An exposed β-strand poses a mixed chemical problem: its backbone needs hydrogen-bond partners, its greasy side chains need cover, and the polar groups around it give up their water only at a cost. The target here, a bacterial DUF2185 domain-containing protein, presents such a site to a 79-residue minibinder.

Target sequence: MNDWPFPDPPNVAALTVRQIIHEDEPILLVCRDAEDGSWQFLAGGPFEVADGLLVSLRTLVERDPRLAELADLPPGWQAWRPRPDSPWERELAEPDEDHDDQE

Starting binder: PSRREIALRTVEIIREAGMVIYQFGDAYYIEEGDEEAYNKALDRTEEFMGEEFKNMNLSQRKAFLLNMVEEGMELLKAQ

At the start, the binder's second strand and the loop after it form backbone hydrogen bonds with target G52 and L54, while its fourth helix lies across target N11, V12, A13 and their neighbours. All structures and outcomes here are computed rather than measured, so any gain, loss or preservation of binding is a prediction. Each mutant carries one or more swaps in the binder and is compared with the running best from which it is made.

## Mutant 1: A63Y

What happens when A63Y puts an aromatic ring on the binder's fourth helix? The mutant ranks worse than the start. Alanine rests its methyl group against target V12, whereas with tyrosine the binder cannot be placed reliably. The ring may need more room than this spot offers.

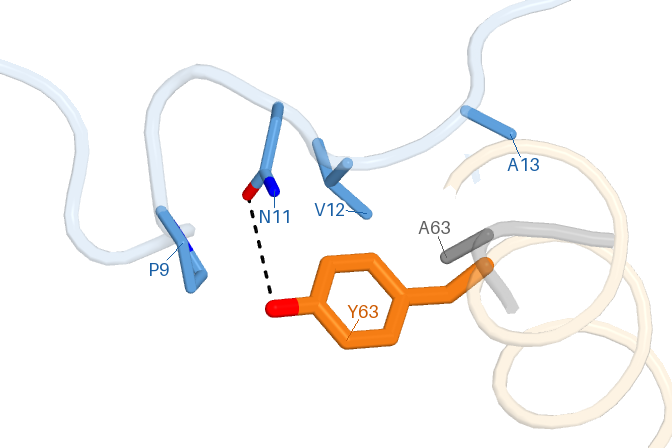
A63Y, with the old side chain in gray, the new one in orange, and target P9, N11, V12 and A13 in blue. In every panel, a dashed line is a polar contact in that particular model; the text goes by what most predictions agree on, which may be fewer bonds.

## Mutant 2: A27Y and Y29W

How does the second strand respond to A27Y and Y29W together? The pair ranks worse. Binder A27 lies against target T59, and binder Y29 covers the hydrophobic patch of target I21, L53 and V55. The mutant's binding geometry is uncertain. Crowding is plausible, since both side chains grow, but neither swap can be singled out.

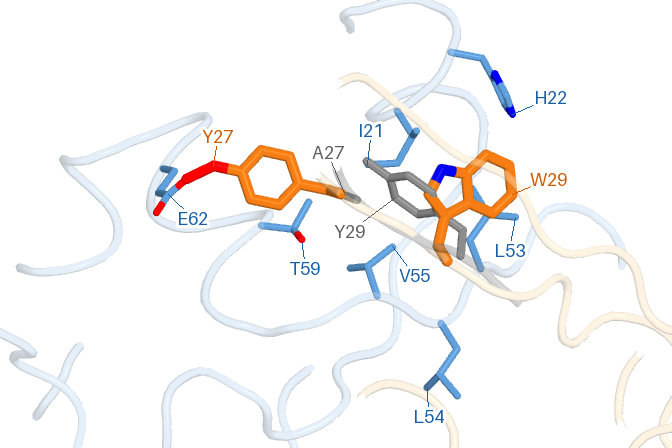
A27Y and Y29W near target I21, L53, V55 and T59.

## Mutant 3: I30V

Does trimming one carbon from the second strand with I30V matter? It does, and the design ranks worse. Binder I30 pairs its backbone with target L54 and also leans against that residue. Valine has the same backbone groups, yet no dependable complex emerges, so the extra carbon may support the interface or the binder's own fold.

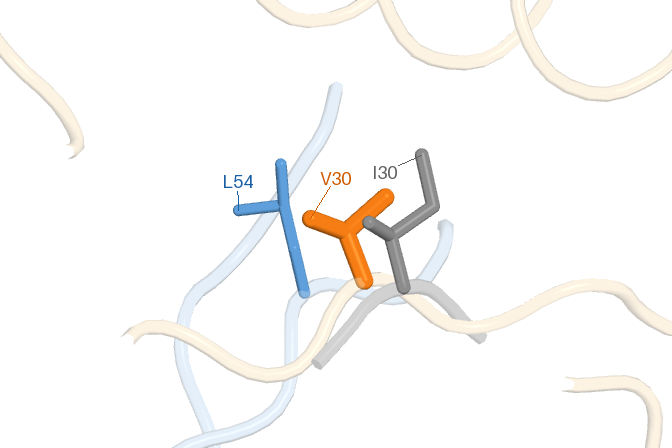
I30V beside target L54.

## Mutant 4: E31V

What comes of trading charge for a branched hydrocarbon with E31V? This swap ranks worse. Binder E31, on the second strand, only grazes target R18, A50, G52 and L53, and the valine version has no clear placement. Such light contacts explain little, though a lost attraction to the target's positive R18 could contribute.

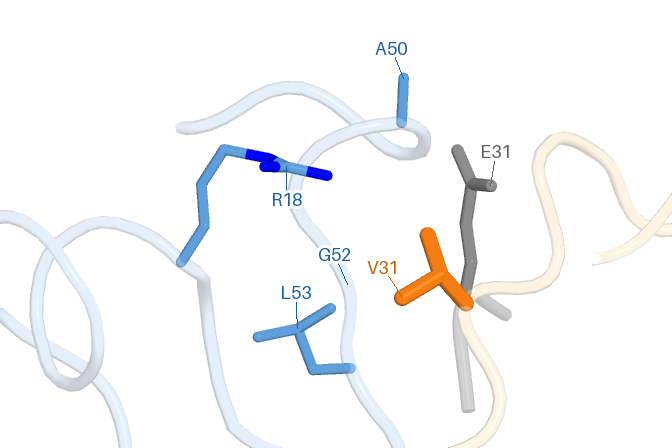
E31V laid onto the earlier design's pose, with target R18, A50, G52 and L53.

## Mutant 5: Y38R and A63K

How do two positive side chains, Y38R and A63K, fare? Together they rank worse. Binder Y38, in the second helix, brushes target L54, while binder A63 meets target V12. The new contacts cannot be read with confidence. A long lysine may fit poorly where alanine sits, but losing the tyrosine could matter as well.

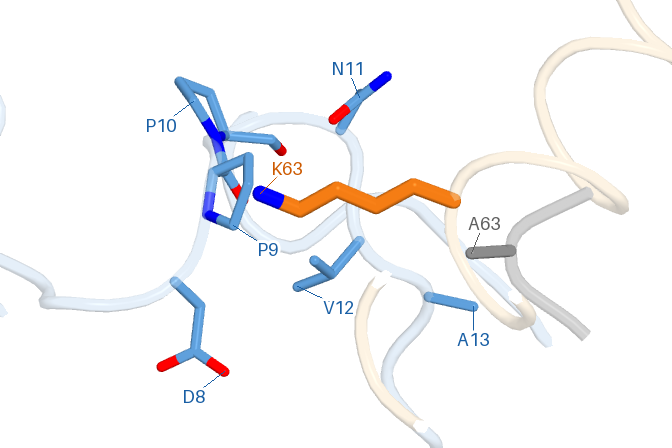
A63K laid onto the earlier design's pose, near target D8, N11, V12 and A13.

## Mutant 6: L66E

What does L66E, an acid in place of leucine on the fourth helix, do? It ranks worse, leaving the start as the running best. Binder L66 nestles against target A13, V55 and S56, while the glutamate version finds no well-defined fit. Burying a carboxylate on this largely nonpolar surface is probably costly.

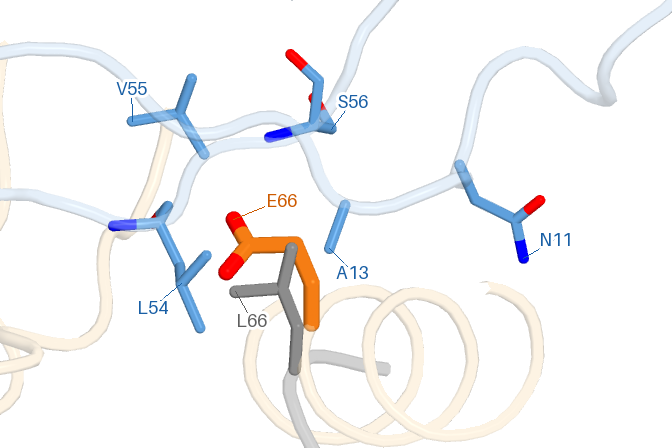
L66E facing target A13, V55 and S56.

## Mutant 7: K62N

Where does K62N, also on the fourth helix, leave the design? It ranks far better and becomes the running best. Lysine and asparagine both contact target L54, and binder I30 actually loses its packing against that leucine while keeping the backbone bond. The contacts therefore do not explain the large gain. One possibility is that a short, neutral amide sits more comfortably beside leucine than a long, charged chain.

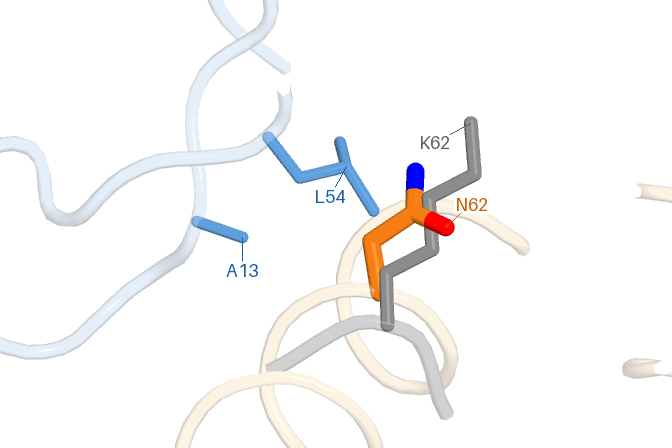
K62N with target A13 and L54.

## Mutant 8: D34H and N57S

What follows from two loop swaps, D34H and N57S? The result ranks far worse than the K62N design. Binder D34 skims target V49, and binder N57 rests on target D36. After the swaps, the binder's position is unresolved. Either the bulkier histidine or the shorter serine could be responsible, as could their combination.

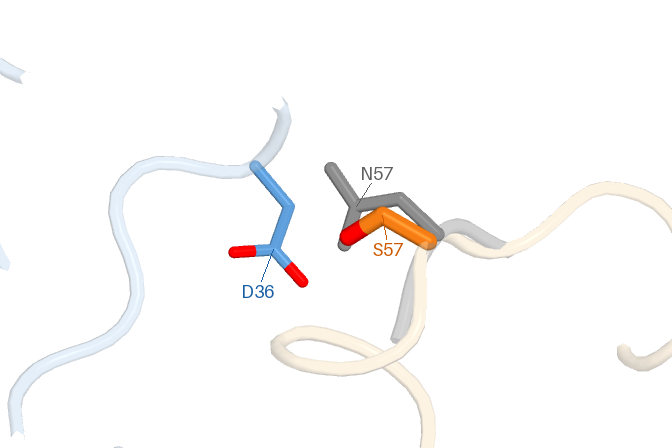
N57S laid onto the earlier design's pose, beside target D36.

## Mutant 9: A27R and A63L

How does the design take A27R and A63L, which enlarge two alanines? It ranks far worse. In the running best, binder A27 meets target T59, and binder A63 makes only glancing contact with target N11, V12 and A13. No trustworthy arrangement is found for the mutant, suggesting that at least one site cannot house its new side chain.

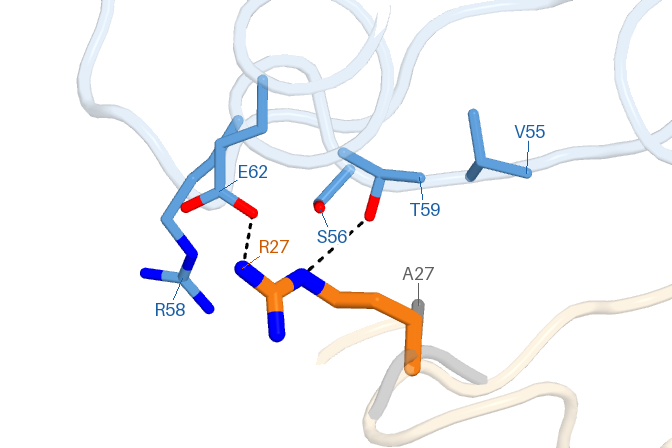
A27R near target R58, T59 and E62.

## Mutant 10: A63T

What is the effect of A63T, which adds a hydroxyl and a methyl group? This mutant ranks better, so A63T joins K62N in the running best. Where alanine only just reaches the target, threonine sits against target V12 and hydrogen-bonds to the backbone of target A13. It seems large enough to close the gap and satisfy a polar backbone group without crowding the helix.

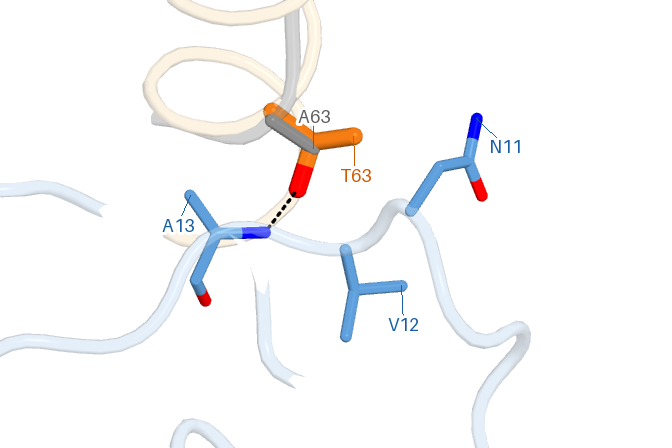
A63T with target N11, V12 and A13.

## Mutant 11: D34S

Does removing a loop charge with D34S shift the ranking? The design ranks about the same, and the swap is not kept. Binder D34 has no consistent target partner in this running best, and serine merely brushes target V49. Nearby, binder E32 loses its packing against target L54. The charge at position 34 appears dispensable.

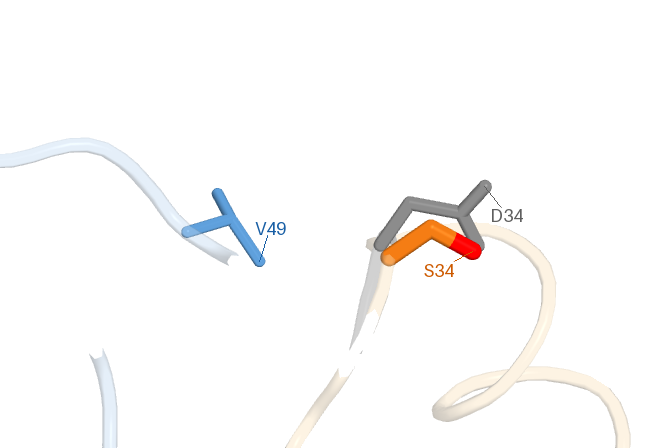
D34S beside target V49.

## Mutant 12: T63L

How does leucine compare with threonine in T63L? Leucine ranks far worse. Binder T63 supplies contact with target V12 and a hydrogen bond to the backbone of target A13, but the mutant cannot be positioned with any certainty. Leucine is bulkier and has no hydroxyl, and both differences probably count against it.

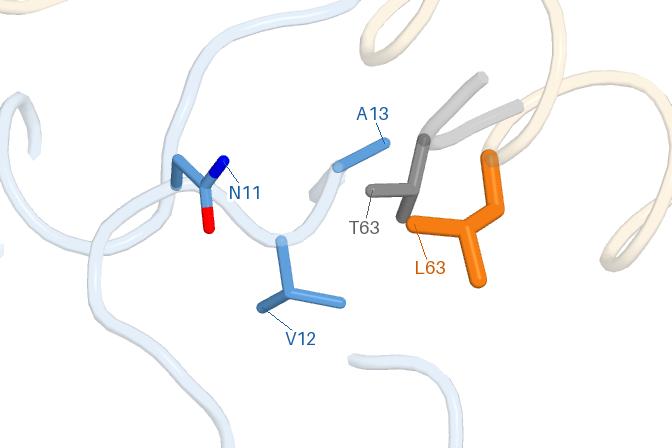
T63L near target N11, V12 and A13.

## Mutant 13: Y22L and E35D

What do Y22L in the first strand and E35D in the second helix do together? They rank worse. Binder Y22 hydrogen-bonds to target H22 and lies against both it and target L53, whereas leucine hardly reaches the histidine. Binder F24 also loses contact with target I21. Neither acid at binder position 35 steadily engages the target, so the missing tyrosine is the likelier cause, though it is not tested alone.

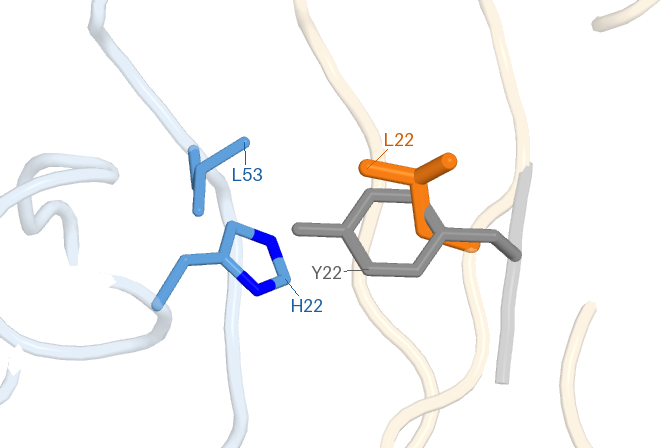
Y22L with target H22 and L53.

## Mutant 14: I30V and T63W

What if I30V shrinks a strand residue while T63W enlarges a helix residue? The combination ranks far worse. Binder I30 pairs with the backbone of target L54, and binder T63 engages target V12 and A13, but the mutant yields no credible complex. Valine at 30 and bulky residues at 63 have each ranked worse separately, so both swaps may contribute.

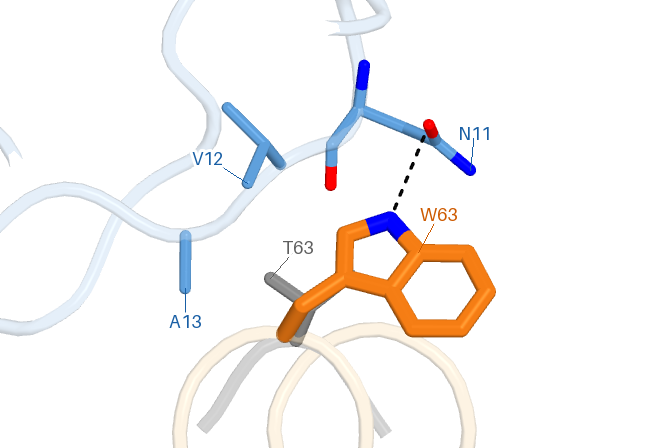
T63W near target N11, V12 and A13.

## Mutant 15: N57D

How does turning a loop amide into an acid with N57D play out? The ranking is essentially unchanged, and N57 stays. Both side chains lie against target D36, although aspartate brings a like charge close to it. Perhaps the similar shape preserves the fit while surrounding water softens the repulsion.

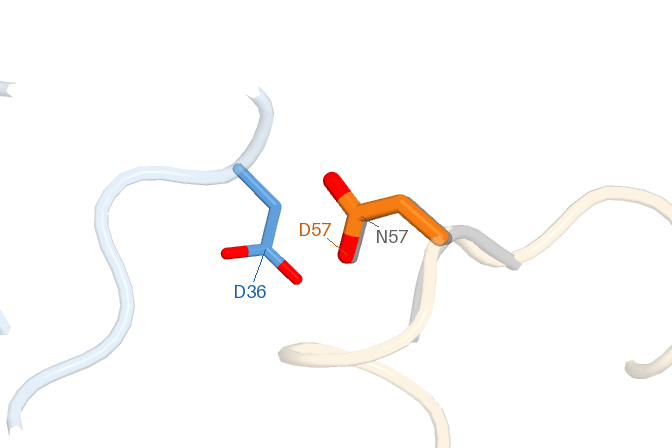
N57D beside target D36.

## Mutant 16: S59N

What does S59N, early in the fourth helix, change? The mutant ranks about level with the running best and is set aside. Binder S59 touches target D36 and hydrogen-bonds to it through its own backbone. Asparagine keeps these contacts, adds a bond to the backbone of target D36 and reaches target S38. The additions may only repay the cost of taking the amide out of water.

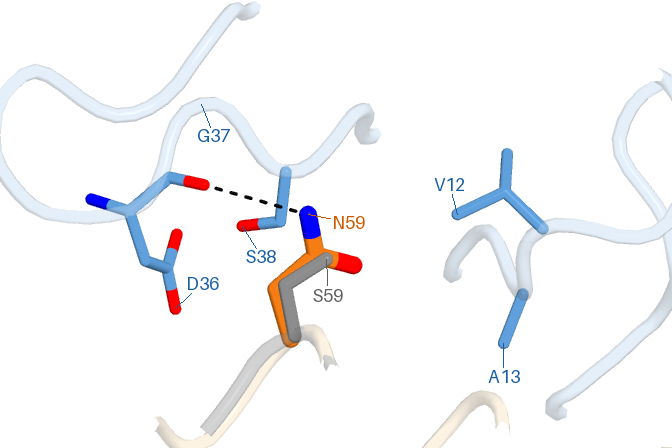
S59N with target D36, G37 and S38.

## Mutant 17: E32I and D34S

Where do E32I and D34S, which remove two acids from one loop, rank? They rank better, and both enter the running best. Binder I32 keeps the glutamate's backbone bond to target G52 and its contact with target L54, and now also presses against the glycine. Binder S34 grazes target V49, where aspartate has no steady contact. Since D34S alone makes little difference on the same background, the gain probably comes from isoleucine covering this nonpolar stretch.

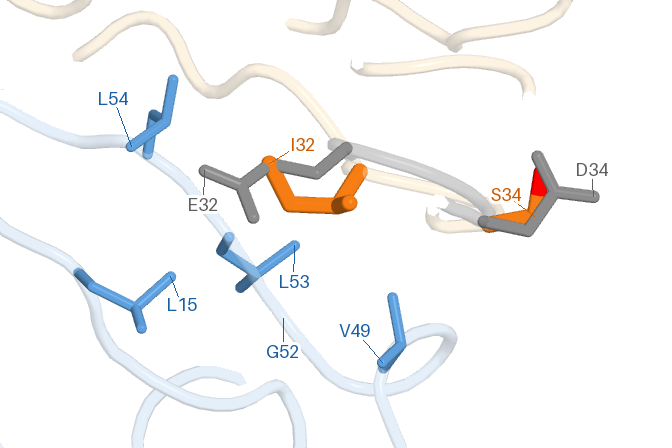
E32I and D34S near target V49, G52, L53 and L54.

## Mutant 18: T63S and E70K

How do T63S and E70K on the fourth helix compare with the running best? They rank about the same, and neither is carried forward. Serine preserves threonine's contact with target V12 and its bond to the backbone of target A13. Binder position 70 has no steady target contact with either charge, while binder N67 gains a hydrogen bond to the backbone of target N11. The hydroxyl at 63 may matter more than the methyl, although the paired swaps could offset each other.

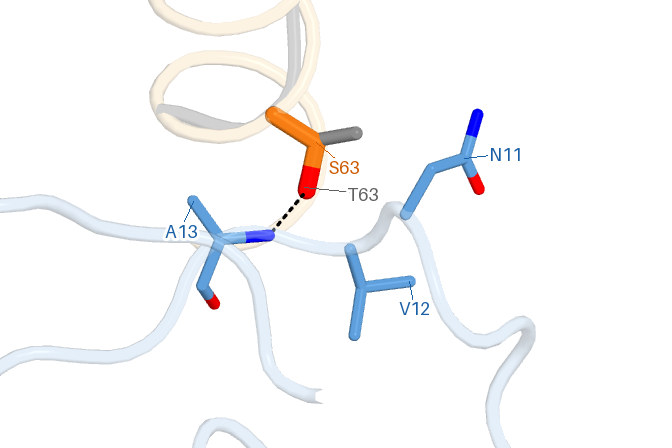
T63S with target N11, V12 and A13.

## What this target wants from a binder

The best design overall is mutant 17, which carries E32I, D34S, K62N and A63T. It ranks far better than the start, and its interface is predicted with confidence.

Final binder: PSRREIALRTVEIIREAGMVIYQFGDAYYIEIGSEEAYNKALDRTEEFMGEEFKNMNLSQRNTFLLNMVEEGMELLKAQ

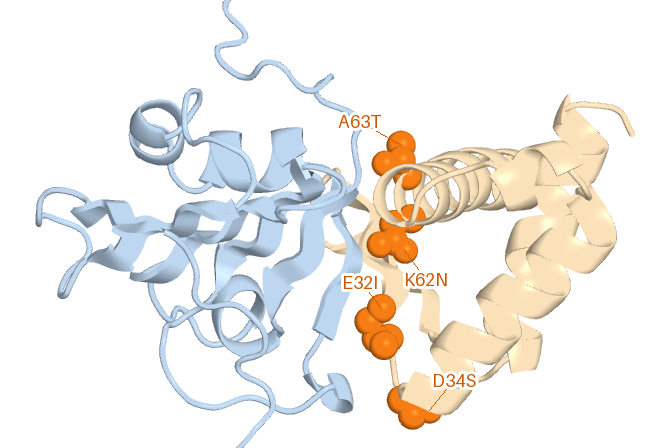
The whole final complex, with the target in pale blue, the binder in pale orange and the side chains that differ from the start as orange spheres.

The predictions favor a binder that pairs with the target's strand and covers the nonpolar surface around it. Binder I30 and I32 supply the backbone bonds to target L54 and G52, with isoleucine preferred to valine at 30 and apparently to glutamate at 32. Between them, binder E31 lies against target L53 and is preferred to valine, so added hydrophobicity does not help everywhere. The binder's aromatic Y22, F24 and Y29 cover target I21, H22, L53 and V55, while its small A27 meets target T59.

On the fourth helix, the favored residues are a short, neutral asparagine at 62 beside target L54, a small hydroxyl-bearing side chain at 63 to reach the backbone of target A13, and leucine at 66 over target A13, V55 and S56. Polar residues complete the interface: binder N67 meets target N11, and binder N57 and S59 meet target D36, where N57D and S59N are tolerated without clear benefit.

The predictions argue against bulk at binder position 63 and an acid at 66. Less firmly, because the evidence comes from paired swaps, they also discourage enlarging positions 27 and 29, giving up the tyrosine at 22, and combining D34H with N57S.